# Design review: a nanobody against a YlxR domain-containing protein

Target, YlxR domain-containing protein: MAKKTRKVPLRKCIITNEMKPKQSLIRIVKTKEGDVFVDPTGKKNGRGAYVSVDHTIVEKAEKSRAIERHFQVDDIQQVYQDLLKVVKGESIE

Starting nanobody, numbered sequentially rather than by an antibody scheme: QLQLVESGGGLVQAGGSMRLSCAASRNTFGLDIGWHRQAPGKQRELVAKILLRLPDYADSVKGRFTISRDNTKNTVYLQMNSLKVEDTAVYYCAAYISYLEETYWGQGTQVTVSS

In silico complex, binder last:
């Protein structure tokens, strides 16, 4: 029996534009009320976007305000702080 | 400093099941964390790992072992089914923190599968 690789759903990292398995990416969600937050389970209701688990990519996103542009929102510094905590292995509060 | 403590090892008959636990001293969700094993006289080998929600398995255990996590308990589990004598080893929990480029290891738990 030859090796058979099962494909997983791919999603684009909004920072790098690379396609990666969805389960290896951090989901950020914008609710219909306009709130934006990190969604560790991937199951929260709203429009999702995905970011690589990579400290440098998250810092680049923060400096360039990439998530604000993607969701057309302001004042989301807590989202960047939460992303940095995830990639460092710290708890989100 | 990340501390990892394994538990759940012991003696089990071939064909049986066992669940290992790895309790971490803090959240591991964004870390690459999993299980390695070392049988006597052999090199340590990857068994299973998980990053966020994406598991990855060695071919020798695929379909028999399942890695999972409970982030509220900072704990990663290895469910081992259909155990074989060849699965006998010390099982180590290990986590890789990418921005530090460091791997942290637990002290290991013995799993012995008797025929």
């Amino acid at each position: 029996m030859a090796k058979k690789t099962r494909k997983v759903p791919l999603r684009k990292c909004i920072i790098t534009n690379e396609m990666k398995p969805k389960q290896s990416l951090i989901r950020i969600v914008k609710t219909k009320e306009g709130d934006v937050f990190v969604d560790p389970t991937g199951k929260k209701n709203g429009r999702g976007a995905y970011v690589s688990v990579d400290h440098t990519i998250v810092e680049k996103a923060e400096k360039s305000r990439a998530i604000e542009r993607h969701f057309q929102v302001d004042d989301i510094q807590q989202v960047y702080q939460d992303l940095l905590k995830v990639v460092k292995g710290e708890s989100i509060e | 400093q990340l501390q990892l403590v394994e538990s759940g090892g012991g003696l089990v008959q071939a064909g049986g099941s066992m669940r290992l636990s790895c309790a971490a001293s803090r959240n591991t969700f964004g870390l690459d964390i999993g299980w390695h094993r070392q049988a006597p006289g052999k090199q340590r080998e990857l068994v299973a790992k998980i990053l966020l929600r994406l598991p990855d398995y060695a071919d020798s255990v695929k379909g028999r072992f399942t890695i999972s996590r409970d982030n509220t308990k900072n704990t990663v589990y290895l469910q081992m089914n259909s155990l074989k004598v060849e699965d006998t080893a010390v099982y180590y929990c290990a986590a890789y923190i990418s921005y530090l480029e460091e791997t942290y290891w637990g002290q290991g738990t013995q799993v012995t599968v008797s025929s």

All structures and binding effects described here are computed predictions, not measurements.

## 1. N27R+L52H

As modelled, the binder with N27R+L52H should bind the target less avidly than its parent, the starting design. In the parent, N27 in CDR1 rests against target E90 and hydrogen-bonds to its backbone, while L52 in CDR2 sits against target S24, L25, I26 and V53. The mutant has no reliable placement on the target, and this pair alone cannot show which edit is responsible. Neither is kept.

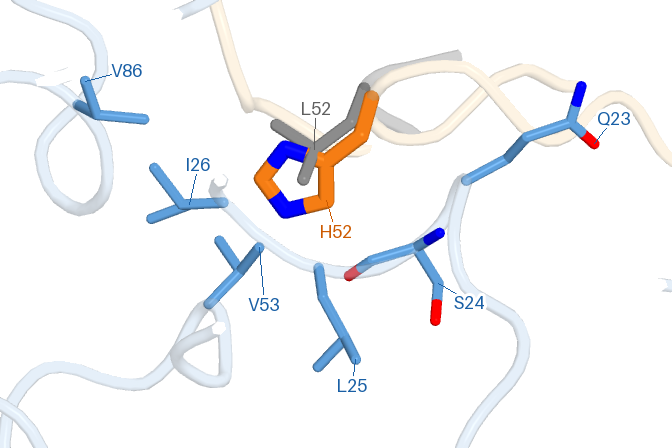
L52H overlaid on the parent's pose near target S24, L25, I26 and V53, with the old side chain gray, the new one orange and target residues blue. Throughout, dashed lines are the polar contacts of just the one model drawn; the description keeps to bonds found in a majority of the models.

## 2. L54F+Y99S

The L54F+Y99S variant is predicted to bind less strongly than the parent. Binder L54 in CDR2 lies against target P21, Q23 and S24, and Y99 in CDR3 against target H55 and K88. Phenylalanine adds bulk at the first site, while serine removes a broad ring from the second. Either could hurt, but the mutant's contacts are too uncertain to tell, and both edits are dropped.

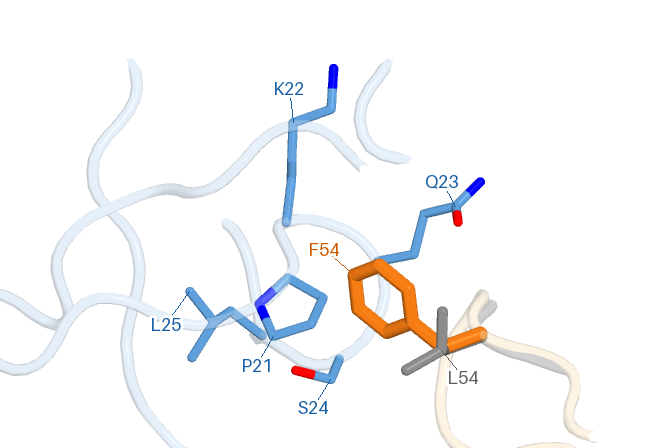
L54F overlaid on the parent's pose beside target P21, Q23 and S24.

## 3. R26I

With R26I, the complex is predicted to form less readily. Binder R26 in CDR1 hydrogen-bonds to the backbone of target K88 and G89. An isoleucine side chain cannot make such bonds, which plausibly explains the loss, although no dependable structure of the mutant complex emerges. The parent stays.

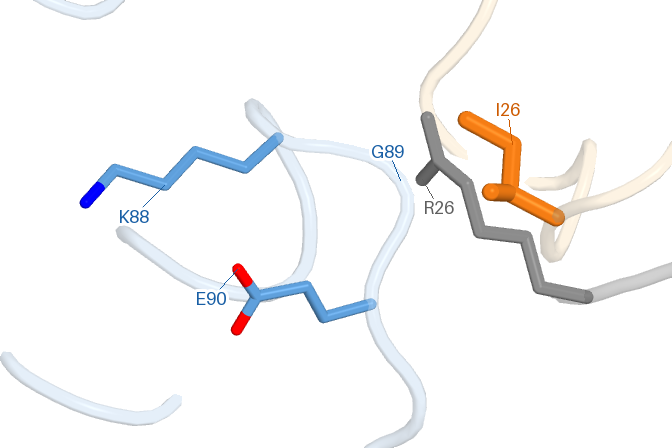
R26I beside target K88, G89 and E90.

## 4. L52H

What L52H produces on its own is weaker predicted binding, so this half of the first mutant is unfavorable even without N27R. The binder's leucine covers a largely hydrophobic patch that includes target L25, I26 and V53. Histidine's position is unresolved, but a flat, polar ring likely suits that patch less well than an aliphatic chain. L52 is retained.

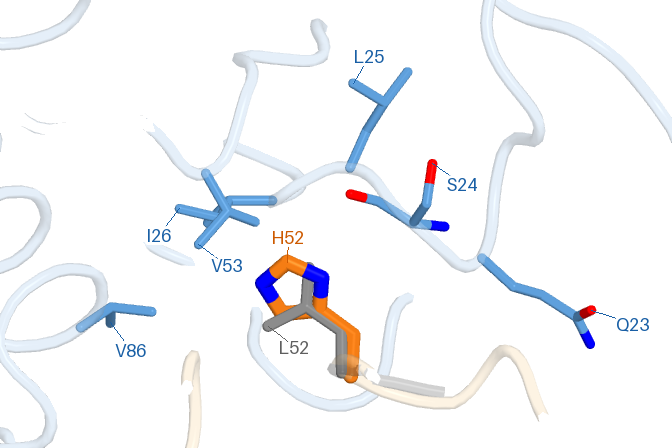
L52H overlaid on the parent's pose among target S24, L25, I26 and V53.

## 5. G30I

The binder with G30I is expected to hold the target less avidly than the parent. The parent's G30, in CDR1, only grazes target V53, V86 and V87. These valines might seem good partners for isoleucine, yet the mutant finds no well-defined binding mode. There may be too little room, or the loop may need a backbone shape that glycine allows. The edit is discarded.

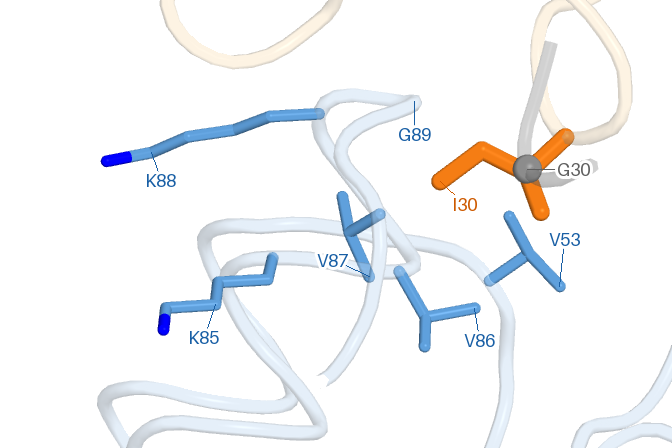
G30I near target V53, V86 and V87.

## 6. L31Y+L54F

The L31Y+L54F variant is expected to bind less strongly. Binder L31 in CDR1 rests on target G89, and binder L54 on target P21, Q23 and S24. Both leucines become larger aromatics, which may crowd these close contacts. Without a trustworthy mutant complex, and with two edits at once, the cause stays open. The parent is unchanged.

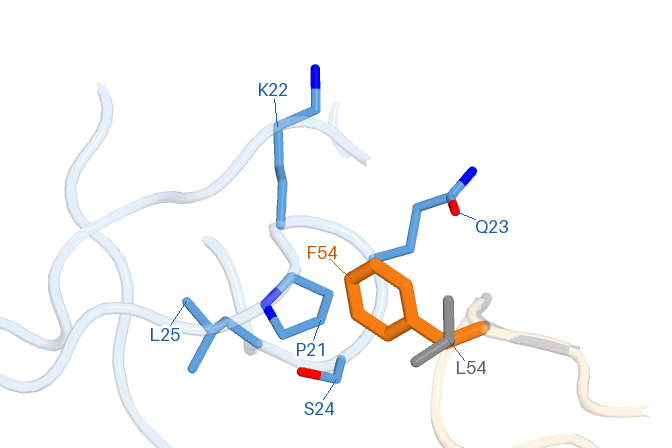
L54F superposed on the parent's pose along target P21 through L25.

## 7. N27W

If the binder takes N27W, its complex is predicted to form far more readily. Asparagine touches target E90 and hydrogen-bonds to its backbone. Tryptophan gives up that bond but spreads across target V86, E90, S91 and I92, near the C-terminus. Burying the large indole against valine and isoleucine probably outweighs the lost polar contact. Elsewhere, binder R53 gains contact with target G42. This mutant becomes the parent.

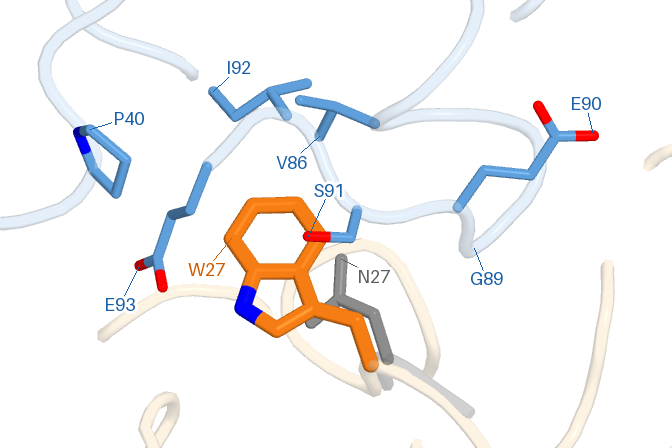
N27W with target V86, E90, S91 and I92.

## 8. W27H+F29R

What W27H+F29R yields is much weaker predicted binding than the new parent's. Histidine offers less nonpolar surface to the target patch that W27 covers. Arginine puts a charge where binder F29, also in CDR1, meets target P40 and V86. Both edits plausibly erode hydrophobic packing, but their effects cannot be separated and the mutant's arrangement is uncertain. Neither goes forward.

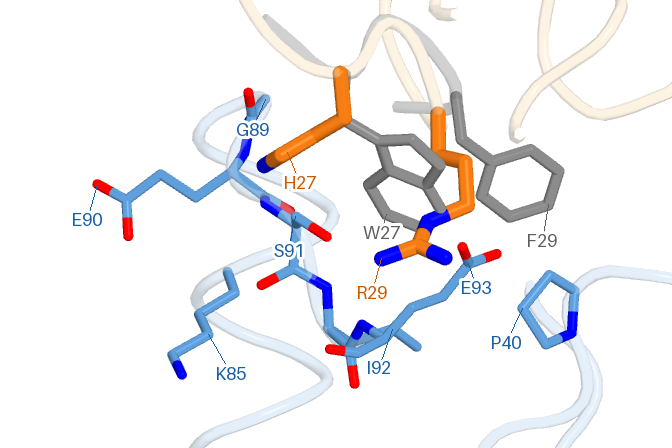
W27H+F29R overlaid on the parent's pose near target P40, E90, S91 and I92.

## 9. Y99K

As modelled, the binder with Y99K should bind far less avidly than the parent. The parent's tyrosine ring lies against target H55 and K88. Lysine removes that flat surface and may bring a positive charge close to target K88, though the mutant cannot be positioned well enough to confirm this. Y99 stays.

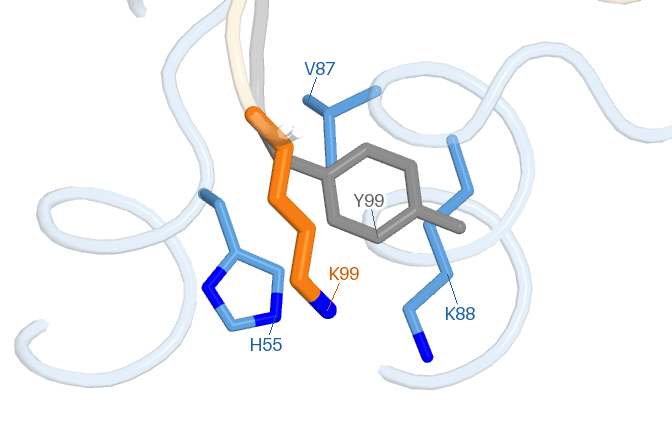
Y99K overlaid on the parent's pose beside target H55, V87 and K88.

## 10. L54F

The L54F variant, now with no accompanying edit, is predicted to bind much less strongly. In this parent, L54 fits against target P21, Q23 and S24 and also forms a main-chain hydrogen bond with the backbone of target Q23. The mutant's contacts are undetermined, but a bulkier ring could push the two backbones apart. The edit is dropped.

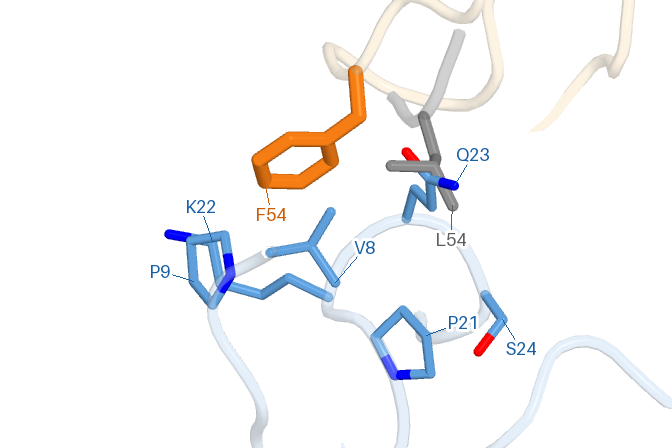
L54F near target V8, P21, Q23 and S24.

## 11. Y99L

With Y99L, the complex is expected to form far less readily. The parent's contacts with target H55 and K88 give way to no clear binding geometry. Leucine is uncharged, so repulsion cannot account for both this result and Y99K. The shared loss of tyrosine's ring and reach is the likelier explanation, and the parent keeps Y99.

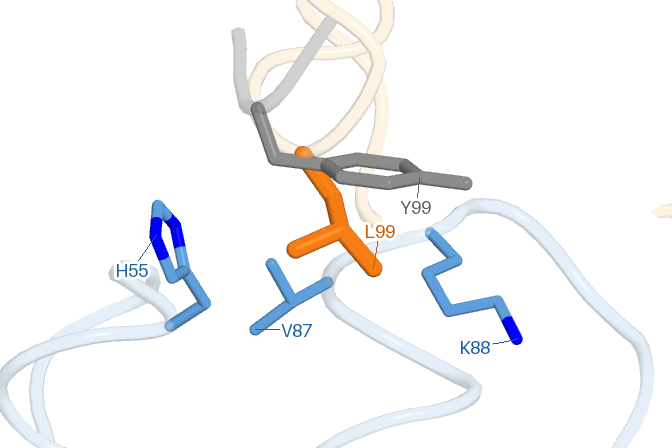
Y99L beside target H55, V87 and K88.

## 12. L54I

What L54I produces is much weaker modelled binding. Isoleucine matches leucine in size and is similarly hydrophobic, but it branches closer to the backbone. No reliable complex shows the consequence. Taken with L54F, the result suggests that the surface of target P21, Q23 and S24 selects for leucine's particular shape. L54 is retained.

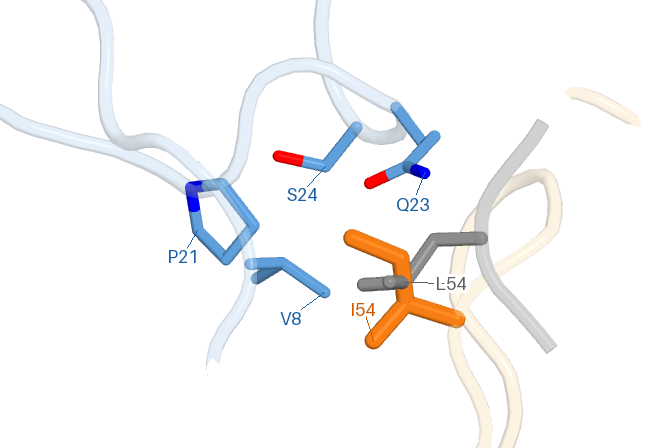
L54I with target V8, P21, Q23 and S24.

## 13. G30N

The binder with G30N is predicted to bind the target far less avidly. In this parent, G30 brushes target V53 and V86, and where asparagine would sit is unclear. A polar and a hydrophobic replacement have now both lost ground, which points to limited space or loop geometry more than to polarity. Glycine stays.

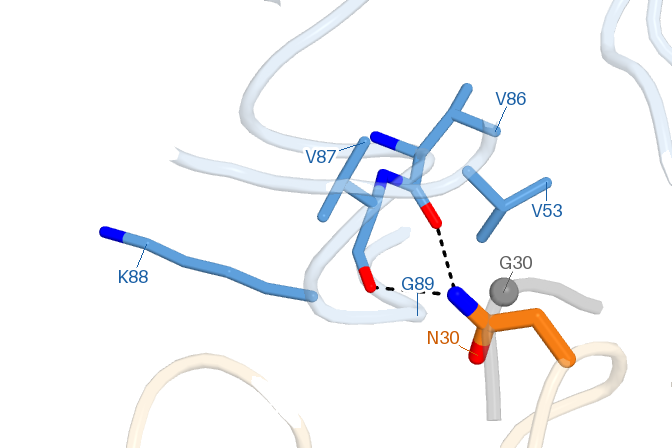
G30N near target V53, V86 and V87.

## 14. I97Q

The I97Q variant is expected to bind much less strongly. Binder I97 in CDR3 makes only glancing contact with target K88, and the mutant has no dependable placement, so the contacts do not explain a loss this large. Isoleucine might help support the binder's own loops. The edit is not kept.

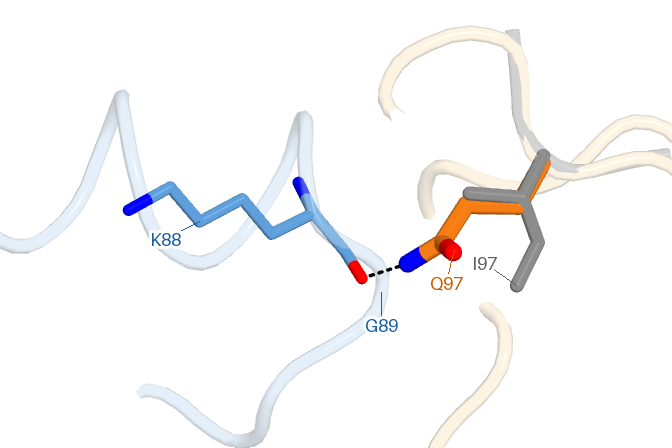
I97Q beside target K88 and G89.

## 15. R26Q

If the binder takes R26Q, its complex is predicted to form more readily. In the W27-containing parent, R26 only skims target K88 and G89, whereas it hydrogen-bonds to them in the starting design. Glutamine restores the bonds to their backbone. Its shorter, neutral side chain seems to fit this spacing better while keeping the hydrogen-bonding ability that isoleucine lacks. The parent now carries R26Q+N27W.

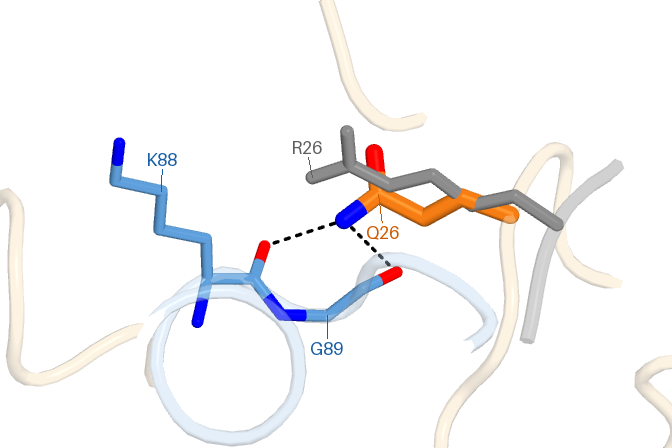
R26Q beside target K88 and G89.

## 16. F29Y+L100K

What F29Y+L100K produces is tighter predicted binding. Binder F29 touches target P40 and V86. Tyrosine no longer packs against target V86, but it stays on target P40 and adds a hydrogen bond to that residue's backbone. Binder position 100, in CDR3, has no persistent target contact as either leucine or lysine.

Other binder residues adjust as well. W27 reaches target P40, L54 gains a main-chain hydrogen bond with target Q23 like that in an earlier parent, and R53 loses its bond to the backbone of target P40. The new hydroxyl is an appealing explanation, but neither edit is tested alone, so the gain belongs to the pair. Both pass into the parent.

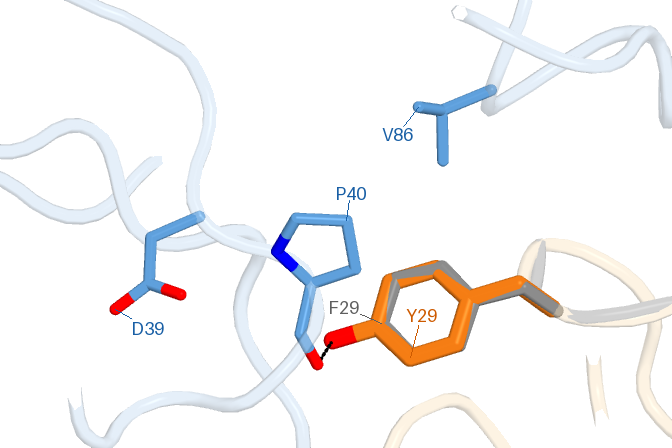
F29Y with target D39, P40 and V86.

## 17. Q26N+R53V

As modelled, the binder with Q26N+R53V should bind far less avidly than this parent. Binder R53 in CDR2 hydrogen-bonds to the backbone of target K22 and L25, pairs its main chain with that of target Q23, and lies against target Q23 and G42. Valine has neither arginine's reach nor its side-chain donors. Asparagine may also be too short to keep Q26's bonds to target K88 and G89. The mutant's geometry is unresolved, and both edits are dropped.

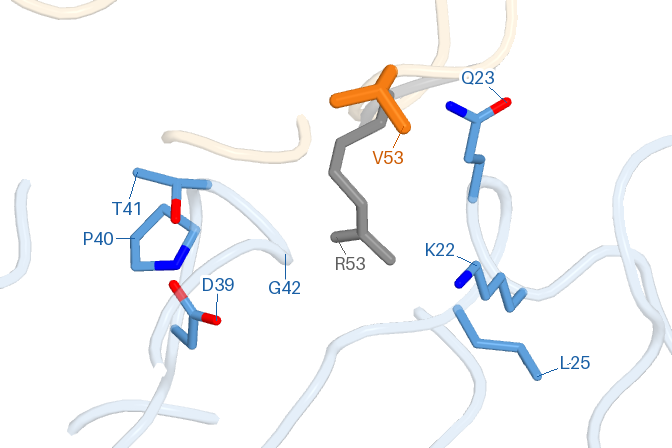
R53V overlaid on the parent's pose near target K22, Q23, L25 and G42.

## 18. L52A+R53V

The L52A+R53V variant is predicted to bind much less strongly, and it settles into no convincing complex. Alanine removes most of the side chain that covers target S24, L25, I26 and V53, while valine again removes arginine's polar end. R53V is common to this mutant and the previous one, which makes it a suspect without isolating it. The parent stands.

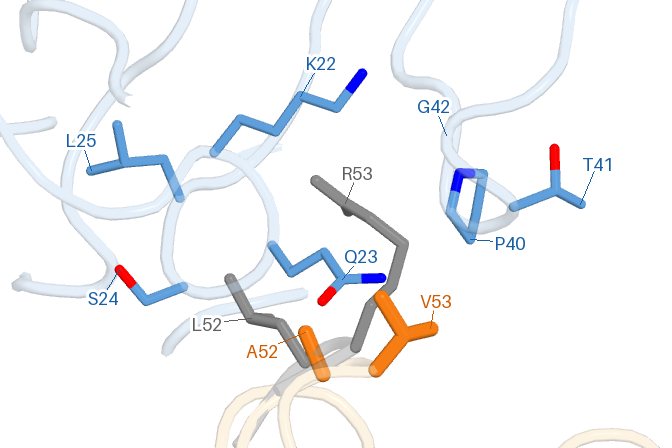
L52A+R53V overlaid on the parent's pose near target K22, Q23, S24, L25 and G42.

## 19. W27N

With the reversion W27N, the complex is expected to form less readily. Tryptophan spans target P40, V86, E90, S91 and I92. Asparagine keeps target E90 and S91 and adds a main-chain hydrogen bond with target G89, while binder R53 picks up target T41. These additions apparently do not repay the lost packing on target P40, V86 and I92, which supports the hydrophobic reading of N27W. W27 stays.

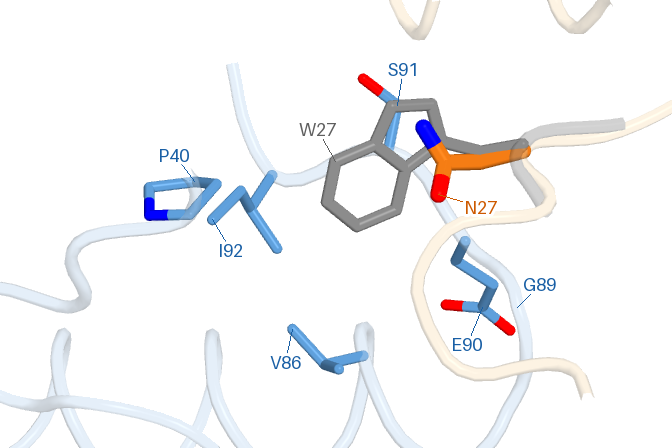
W27N with target P40, V86, G89, E90, S91 and I92.

## The resulting design

The best design is mutant 16, which carries R26Q+N27W+F29Y+L100K. It has a well-defined computed interface and is predicted to bind far more strongly than the starting nanobody.

Final sequence: QLQLVESGGGLVQAGGSMRLSCAASQWTYGLDIGWHRQAPGKQRELVAKILLRLPDYADSVKGRFTISRDNTKNTVYLQMNSLKVEDTAVYYCAAYISYKEETYWGQGTQVTVSS

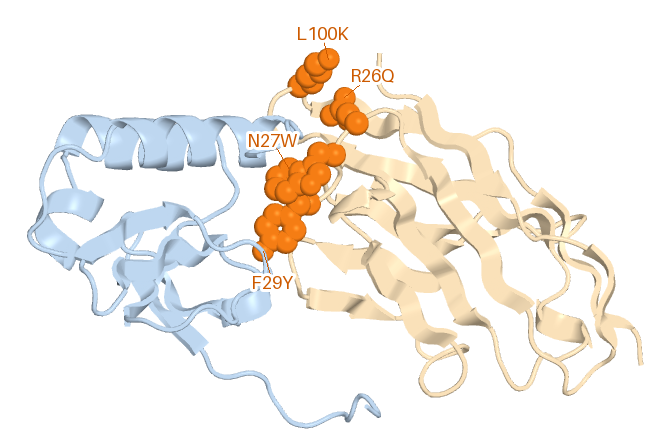
The whole final complex, with the target pale blue, the binder pale orange and side chains that differ from the start as orange spheres.

## What this target wants from a binder

In CDR1, the predictions favor a large aromatic flanked by hydrogen bonds to the target's backbone. Binder W27 gives the clearest gain, covering target P40, V86 and E90 through I92. Glutamine is preferred at binder position 26, where it bonds to target K88 and G89. Binder Y29 both touches and bonds to target P40, though its benefit is seen only together with K100. Binder L31 rests on target G89 and is never varied alone.

In CDR2 and CDR3, the predictions favor the original side chains at the contact positions. Binder L52 supplies an aliphatic surface for target L25, I26 and V53, and binder L54 a close fit to target P21, Q23 and S24. Binder R53 offers a long hydrogen-bond donor to the backbone of target K22 and L25, though it is tested only in paired edits. Binder Y99 provides a ring for target H55 and K88.

The edits to avoid, on these predictions, are isoleucine at binder position 26, a return to asparagine at 27, histidine at 52, phenylalanine or isoleucine at 54, and lysine or leucine at 99. Binder G30 and I97 are also best preserved: they hardly contact the target, yet every replacement tried weakens predicted binding.